User: The target is a TNase-like domain-containing protein from Oscillatoriales.

Target sequence: MVLVPVKVHSIVDGDTIKIIHRKGVINSRCRWIDCPEKGTKWGEEAKKYLEDLIFSNKELFFIEEYGADKYGRLLADWFIGSRELNIQVEMIRQGLAWDLLPLVRYNLPKRGILLCCDILMAQYEAYQQNLGIWGDKDFVLPGVRRMF

Starting minibinder sequence: MSFSKKNQKRAKKVAKSIKKALKKVYNEYKKAGIDPDENAKQVFKPLVVVSFKAMLKGLKKYGLDDILEEVLKNSKLAKKLL

In silico complex, binder last:
């Protein structure tokens, strides 16, 4: 898929946004990460961080599309400044998301393998620095079985 | 320039070793009487550590040298673990 500039309409939560696409406003879902639920402390922190990141750089937002998910949302990788900043890696780096990597499911291009590695690396670094959810002793992931 | 079939096979071996390492931790908690699905607070941090360490070991073991080099270039923590 080709990296394309798009305009962001609004932020739904830390891993879902509305974008202005060819035939209207559609939902886009960030690939391979999950954010805390909307309405929770960390869900609202994730949403605010994503809002600030995107709207401070609103003419520099780019996506790479990966089709629709089972809910009809546009699954995509999100970037600021072409490929300068990968947003899913940045959300993980801040401790505002965790990985949903599809271990051993697809033949990935080198770029996709590197993205998997960047996600795990950023997550470990966020954990070591007690950033975001990793510094909150009361935070609980919504389930560990999905990691398999 | 496509990622070679040999490197795809190597990448799948790395991912499989990560999955195996995660399953081992999950099962050790279950065996100890700590259901990970009911006690995610205790379990998720070890799983974060294990996934990253298994990735690094796998990249080295299975010879994904270009990818390992990129990871080491971008992470002081990865260098410490190898």
């Amino acid at each position: 898929m080709v990296l394309v500039p798009v305009k962001v309409h609004s932020i739904v939560d830390g891993d879902t946004i509305k974008i202005i696409h060819r035939k209207g406003v559609i939902n886009s879902r960030c690939r391979w990460i999950d954010c805390p639920e909307k309405g929770t402390k960390w869900g609202e922190e994730a949403k605010k961080y994503l809002e600030d990141l995107i709207f401070s750089n609103k003419e520099l937002f780019f996506i790479e599309e990966y089709g629709a998910d089972k809910y009809g949302r546009l699954l995509a990788d999100w970037f600021i400044g072409s490929r300068e900043l990968n947003i899913q890696v940045e959300m993980i780096r801040q401790g505002l998301a965790w990985d949903l990597l599809p271990l051993v499911r697809y033949n990935l291009p080198k770029r996709g393998i590197l993205l998997c590695c960047d996600i795990l690396m950023a997550q470990y670094e966020a954990y070591q620095q007690n950033l975001g959810i990793w510094g909150d002793k009361d935070f609980v992931l919504p389930g560990v079985r999905r990691m398999f | 320039m496509s990622f070679s079939k040999k490197n795809q096979k190597r990448a799948k071996k790395v991912a499989k070793s990560i999955k195996k390492a995660l399953k081992k931790v999950y099962n050790e908690y279950k065996k100890a009487g700590i259901d990970p699905d009911e006690n995610a607070k205790q379990v998720f941090k070890p799983l974060v550590v294990v996934s990253f360490k298994a990735m690094l070991k796998g990249l080295k073991k299975y010879g994904l040298d270009d990818i390992l080099e990129e990871v080491l270039k971008n992470s002081k923590l990865a260098k410490k673990l190898l």

All structures and changes in binding here are computed, not measured. With the starting design as the reference, is predicted binding better after K53M, or not?

Model: Not better; it is about unchanged. The binder's Lys53, in helix 2, only grazes the target's Tyr124, and methionine finds no steady partner there. The position seems to contribute little, and the reference stays.

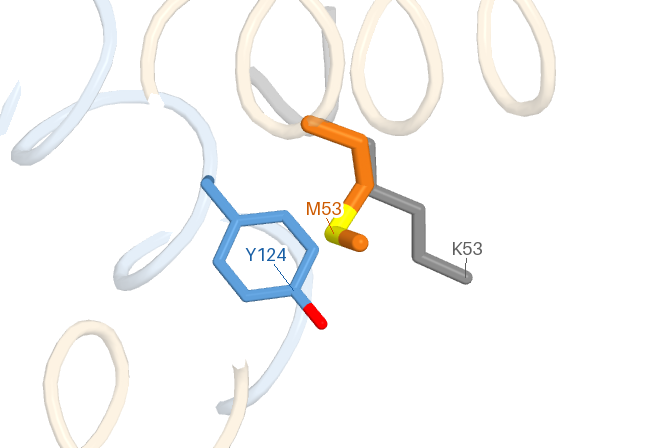
K53M beside target Tyr124, with the old side chain gray, the new one orange and the target's residues blue. In every panel, a dashed line is a polar contact in that particular model; the text counts only contacts that most of the models share.

User: Does A11E/K19F weaken or strengthen the association?

Model: It greatly weakens the predicted association. In the reference's helix 1, Ala11 rests on the target's Ile113, while Lys19 lies against target Phe148 and hydrogen-bonds to its backbone. The candidate cannot be placed reliably. A charge beside isoleucine or the loss of that hydrogen bond could be responsible.

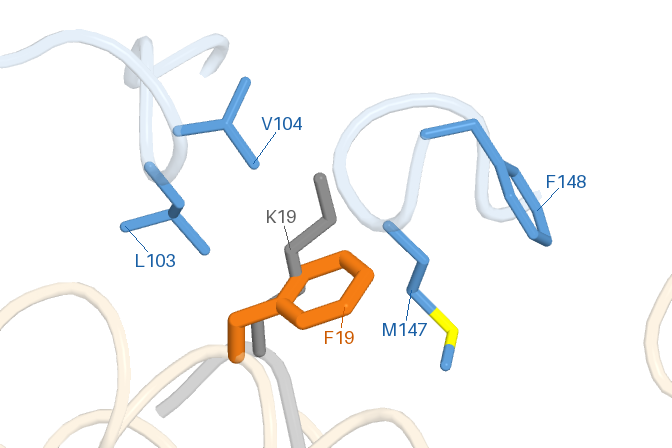
K19F with target Leu103, Val104, Met147 and Phe148.

User: Does F52P leave the target bound more firmly than the reference does?

Model: No, far less firmly, by prediction. The binder's Phe52 sits against the target's helical Leu120, Met121 and Tyr124, and with proline no dependable binding arrangement emerges. Proline removes the aromatic ring and probably also disrupts helix 2.

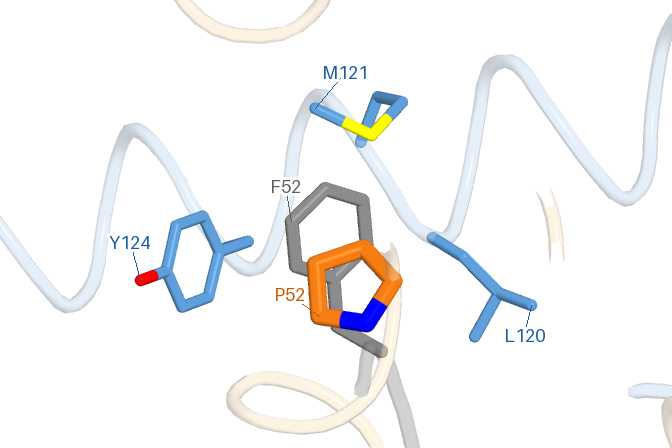
F52P with target Leu120, Met121 and Tyr124.

User: Assess whether F52K is likely to gain or lose affinity.

Model: It is likely to lose a great deal. Again the binder has no convincing placement. Lysine suits a helix, so the likelier problem is trading a ring for a charge against the target's largely nonpolar Leu120, Met121 and Tyr124.

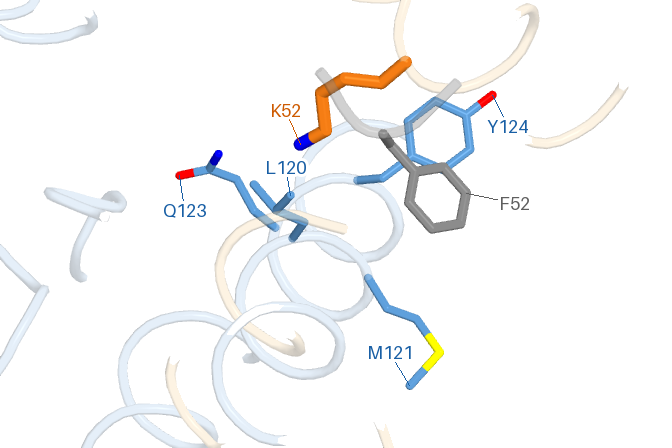
F52K, laid onto the reference's pose, with target Leu120, Met121, Gln123 and Tyr124.

User: Where does F3Q/V71Y land relative to the reference?

Model: Far below it in predicted binding. The binder's loop residue Phe3 leans on target Lys110 and Ile113, contacts that glutamine gives up. In binder helix 3, Tyr71 keeps valine's contact with target Cys117, hydrogen-bonds to its backbone and reaches Asp118 and Met121. Losing the loop's ring may outweigh those gains, or tyrosine may fit poorly.

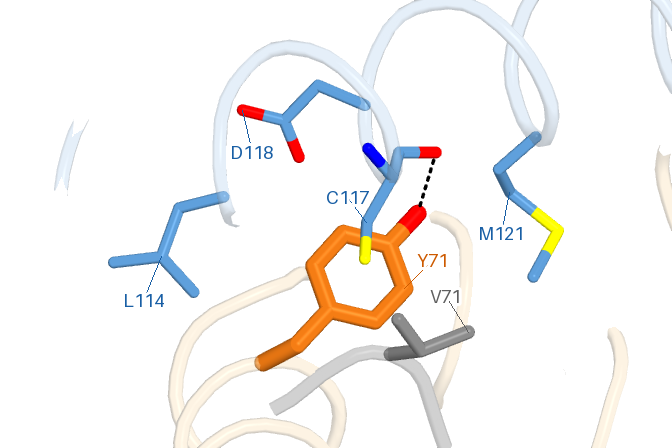
V71Y with target Leu114, Cys117, Asp118 and Met121.

User: Claim: K45W/V49M is a better binder than the reference. Agree or disagree?

Model: Disagree; it is predicted to bind worse. In binder helix 2, Lys45 touches target Tyr127, and tryptophan extends to Gln123 and Tyr124 as well. But the binder's Met49 loses valine's hold on both tyrosines, and the binder shifts. The larger side chains may not fit this helix face together.

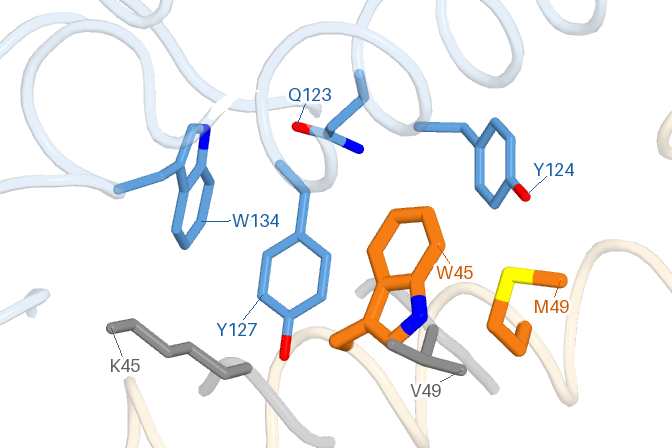
K45W/V49M with target Gln123, Tyr124, Tyr127 and Trp134.

User: Is binding better after M55A, or not?

Model: Not; the prediction is worse. The binder's Met55 reaches from helix 2 to target Cys117 and Leu120, whereas alanine merely brushes target Leu103, and the binder settles differently. The long nonpolar side chain probably fills space that keeps the helix seated.

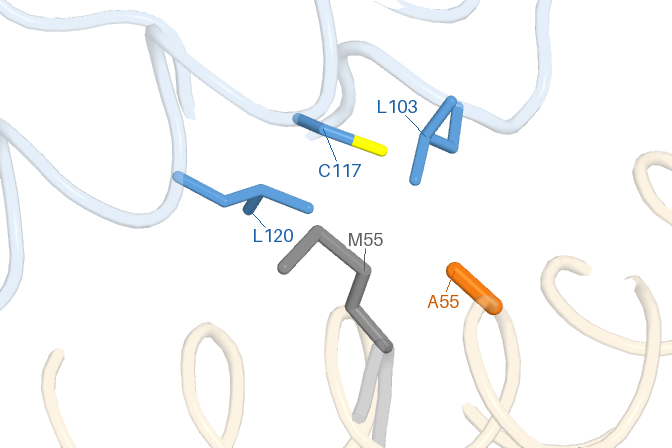
M55A with target Leu103, Cys117 and Leu120.

User: Does F44L weaken or strengthen the association?

Model: Neither, as modelled. At position 44 of binder helix 2, leucine meets target Trp134 and Leu141 as phenylalanine does. A sizeable hydrophobic side chain appears sufficient, and the reference keeps Phe44.

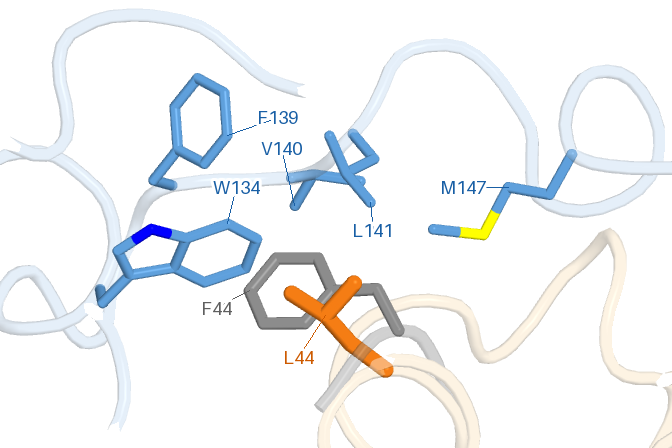
F44L with target Trp134, Phe139, Leu141 and Met147.

User: Is the target held more firmly with N74Y?

Model: No, about as firmly in the prediction. Asn74, in binder helix 3, rests on target Met121, while tyrosine only skims Met121 and Glu125. The ring seems to find no useful pocket, and the edit is not kept.

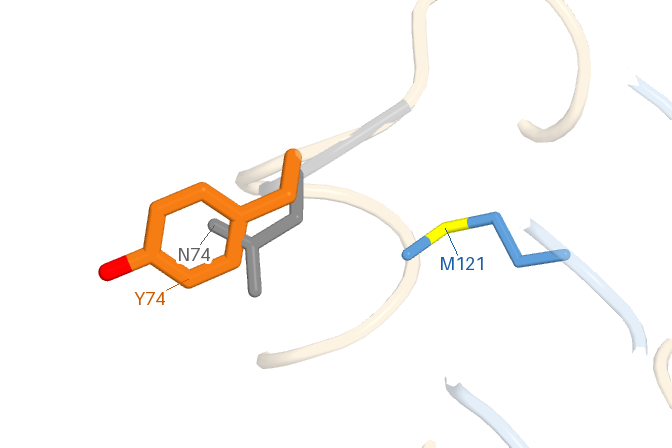
N74Y beside target Met121.

User: Is F3M/D66K likely to gain or lose affinity?

Model: Likely to lose it, by a wide margin. In the reference, Phe3 contacts target Lys110 and Ile113, and the binder's Asp66, in helix 3, just reaches that lysine. The candidate yields no trustworthy complex. Losing the ring or bringing like charges together could each hurt, and this pair cannot separate them.

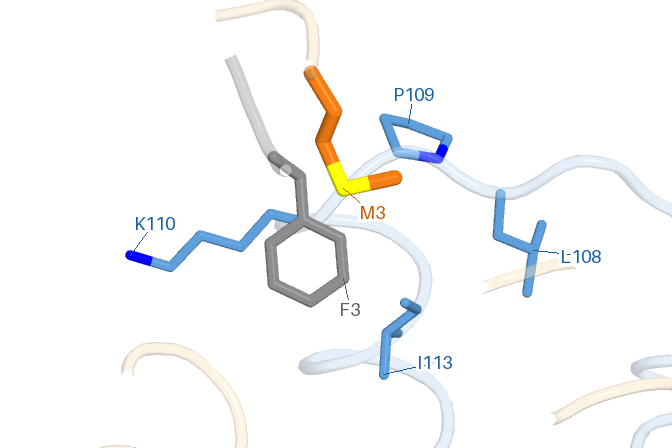
F3M with target Leu108, Pro109, Lys110 and Ile113.

User: Where does V49W land against the reference?

Model: Below it in computed binding. The binder's Val49 touches both Tyr124 and Tyr127 of the target, but tryptophan retains only Tyr124. Since methionine also loses contact here, a compact side chain seems to fit these rings best.

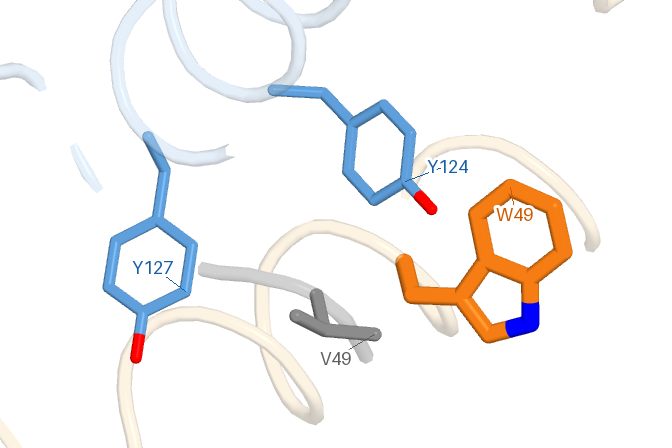
V49W with target Tyr124 and Tyr127.

User: Claim: I18M/D37L improves on the reference. Agree or disagree?

Model: Disagree; it is expected to bind worse. In binder helix 1, either residue at position 18 only grazes target Leu103 and Leu120. The binder's loop residue Asp37 forms a salt bridge with target Arg145, which leucine can touch but cannot pair with by charge. That is a plausible cause, though neither edit appears alone.

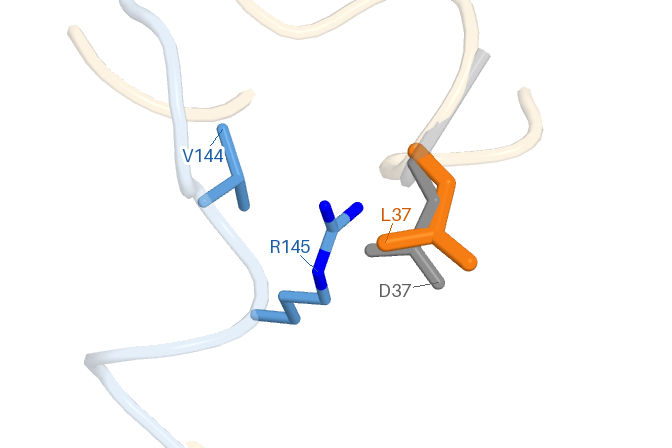
D37L with target Val144 and Arg145.

User: Does L22R weaken or strengthen the association?

Model: It strengthens the predicted association greatly. Leu22, in binder helix 1, contacts target Phe148. Arginine preserves that contact, reaches target Leu103, forms a salt bridge with Asp99 and hydrogen-bonds to the backbone of Met147. Its long stem apparently serves as nonpolar packing while its charged tip satisfies polar groups in the target's loops. This candidate becomes the reference.

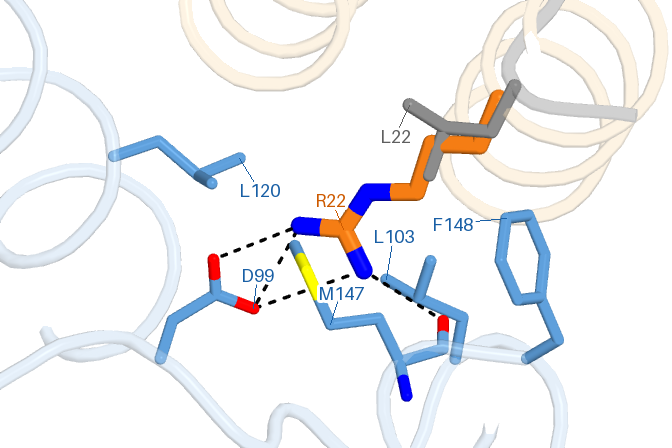
L22R with target Asp99, Leu103, Met147 and Phe148.

User: Does adding I18F/N74Y leave the target bound more firmly?

Model: No, about as firmly, as computed. The binder's Ile18 now rests on target Leu103, and phenylalanine adds Leu101 and Leu120. However, the binder's Tyr74 has no stable partner, and its Gln8 and Ala11 lose contacts. Gains and losses may cancel, and neither edit is kept.

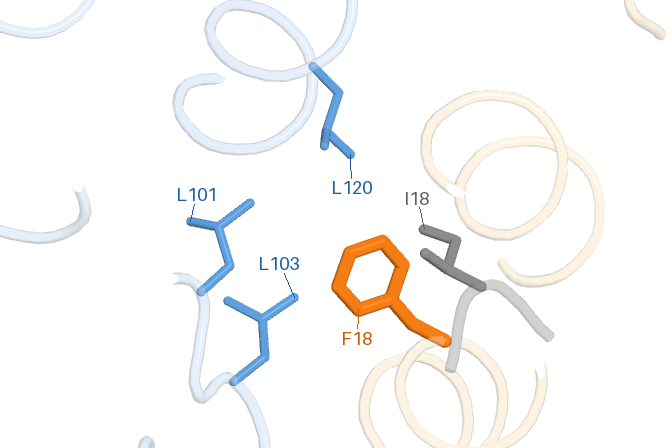
I18F with target Leu101, Leu103 and Leu120.

User: Assess whether K41F/F52Y is likely to gain or lose affinity.

Model: It is likely to gain affinity. In binder helix 2, Lys41 hydrogen-bonds to the backbone of target Asp136; phenylalanine instead nestles among target Ile133, Trp134, Phe139 and Leu141. The binder's Tyr52 retains the ring contacts with target Met121 and Tyr124. Covering the hydrophobic cluster is a plausible benefit, but the credit belongs to the pair. Both edits join L22R in the reference.

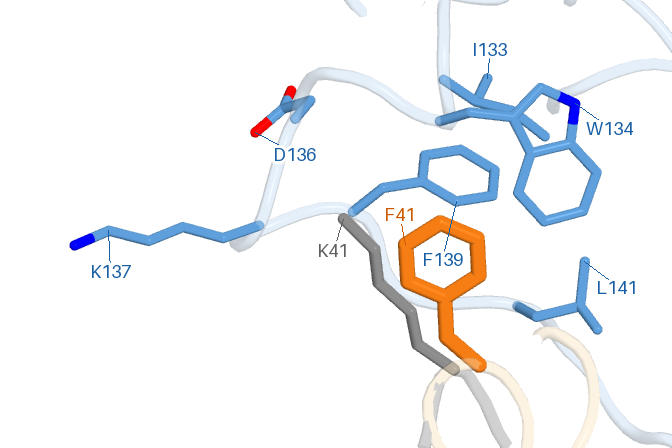
K41F with target Ile133, Trp134, Asp136, Phe139 and Leu141.

User: Where does F3Y/V48I land relative to this reference?

Model: On par in predicted binding. The binder's Tyr3 still meets target Lys110 and Ile113, and its Ile48, in helix 2, keeps valine's contacts with target Gln123, Tyr124, Tyr127 and Trp134. These conservative edits seem to do the same jobs, so the reference stands.

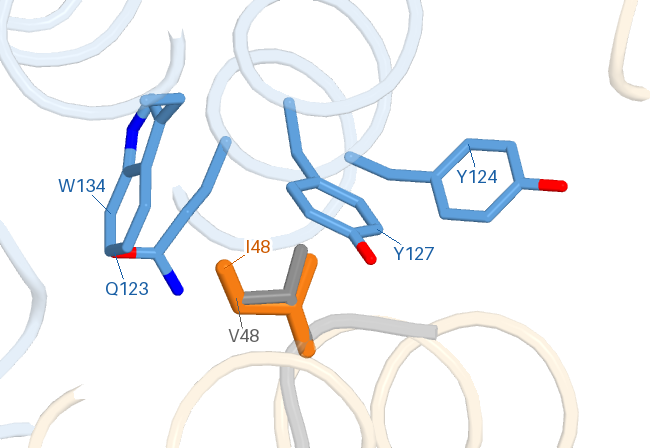
V48I with target Gln123, Tyr124, Tyr127 and Trp134.

User: Claim: Q8L/L81E binds better than the reference. Agree or disagree?

Model: Disagree; predicted binding is about equal. In binder helix 1, Leu8 settles against target Asn107, which glutamine only brushes. In helix 3, the binder's Glu81 gives up leucine's contact with target Glu84, perhaps through charge repulsion. The effects may be small or offsetting, and neither edit carries forward.

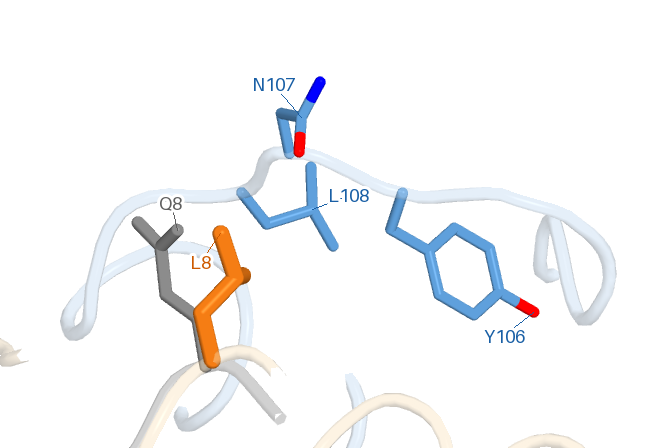
Q8L with target Tyr106, Asn107 and Leu108.

User: Is binding better after F3Y alone, or not?

Model: Not better; it is modelled as essentially unchanged. Either ring lies against target Lys110 and Ile113, so the hydroxyl seems to add little. The reference keeps Phe3.

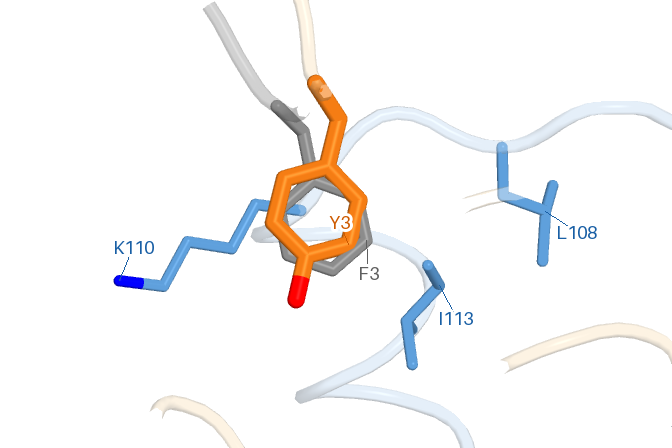
F3Y with target Leu108, Lys110 and Ile113.

User: Does A15F/N27D weaken or strengthen the association?

Model: Neither, by prediction. In binder helix 1, Ala15 touches target Leu103, and phenylalanine also reaches Ile113, Cys116 and Cys117. Binder position 27 has no lasting contact either way. The contacts do not explain why the extra packing brings no benefit, and the reference stays.

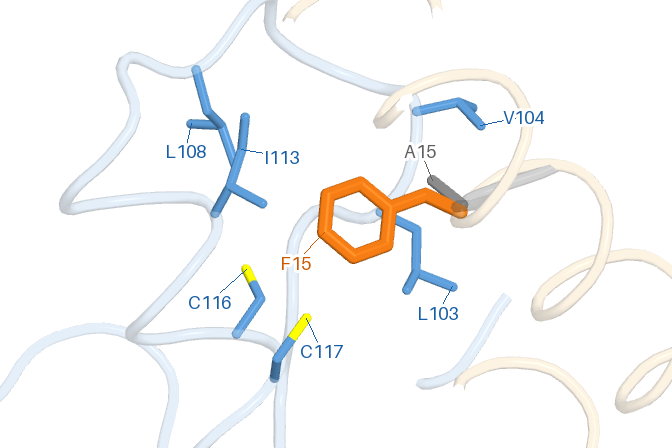
A15F with target Leu103, Ile113, Cys116 and Cys117.

User: Which candidate is best overall, and what does this target want from a binder?

Model: The best is L22R/K41F/F52Y, predicted to bind far better than the start, with a confidently modelled interface.

Its sequence: MSFSKKNQKRAKKVAKSIKKARKKVYNEYKKAGIDPDENAFQVFKPLVVVSYKAMLKGLKKYGLDDILEEVLKNSKLAKKLL

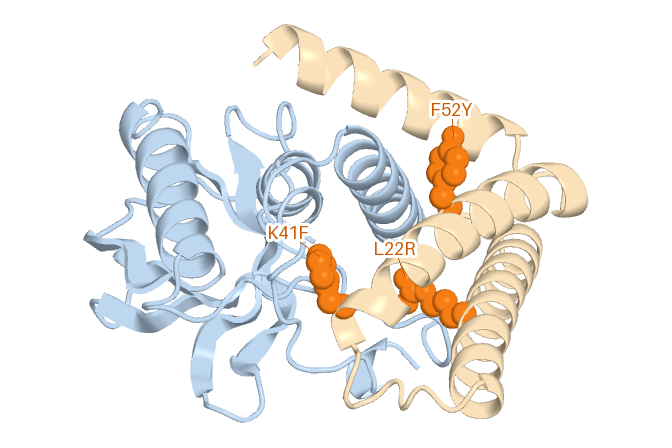
The whole final complex, with the target pale blue, the binder pale orange and the L22R/K41F/F52Y side chains as orange spheres.

The predictions favor arginine at binder position 22, where it pairs with target Asp99 and bonds to the Met147 backbone while staying against Phe148. They also favor a largely hydrophobic face on helix 2. As a pair, the binder's Phe41 and Tyr52 do well, the first in the cluster around target Trp134 and the second on target Met121 and Tyr124. That face takes phenylalanine or leucine at 44, valine or isoleucine at 48, compact valine at 49 and long methionine at 55. An aromatic ring at binder position 3 and the acidic Asp37 look worth keeping, though the evidence against removing them comes from paired edits.

The predictions disfavor proline or lysine at binder position 52, tryptophan at 49 and alanine at 55. Extra bulk is no goal in itself: candidates with new rings at 15, 18 or 74 bring no expected gain, even when those rings touch more of the target.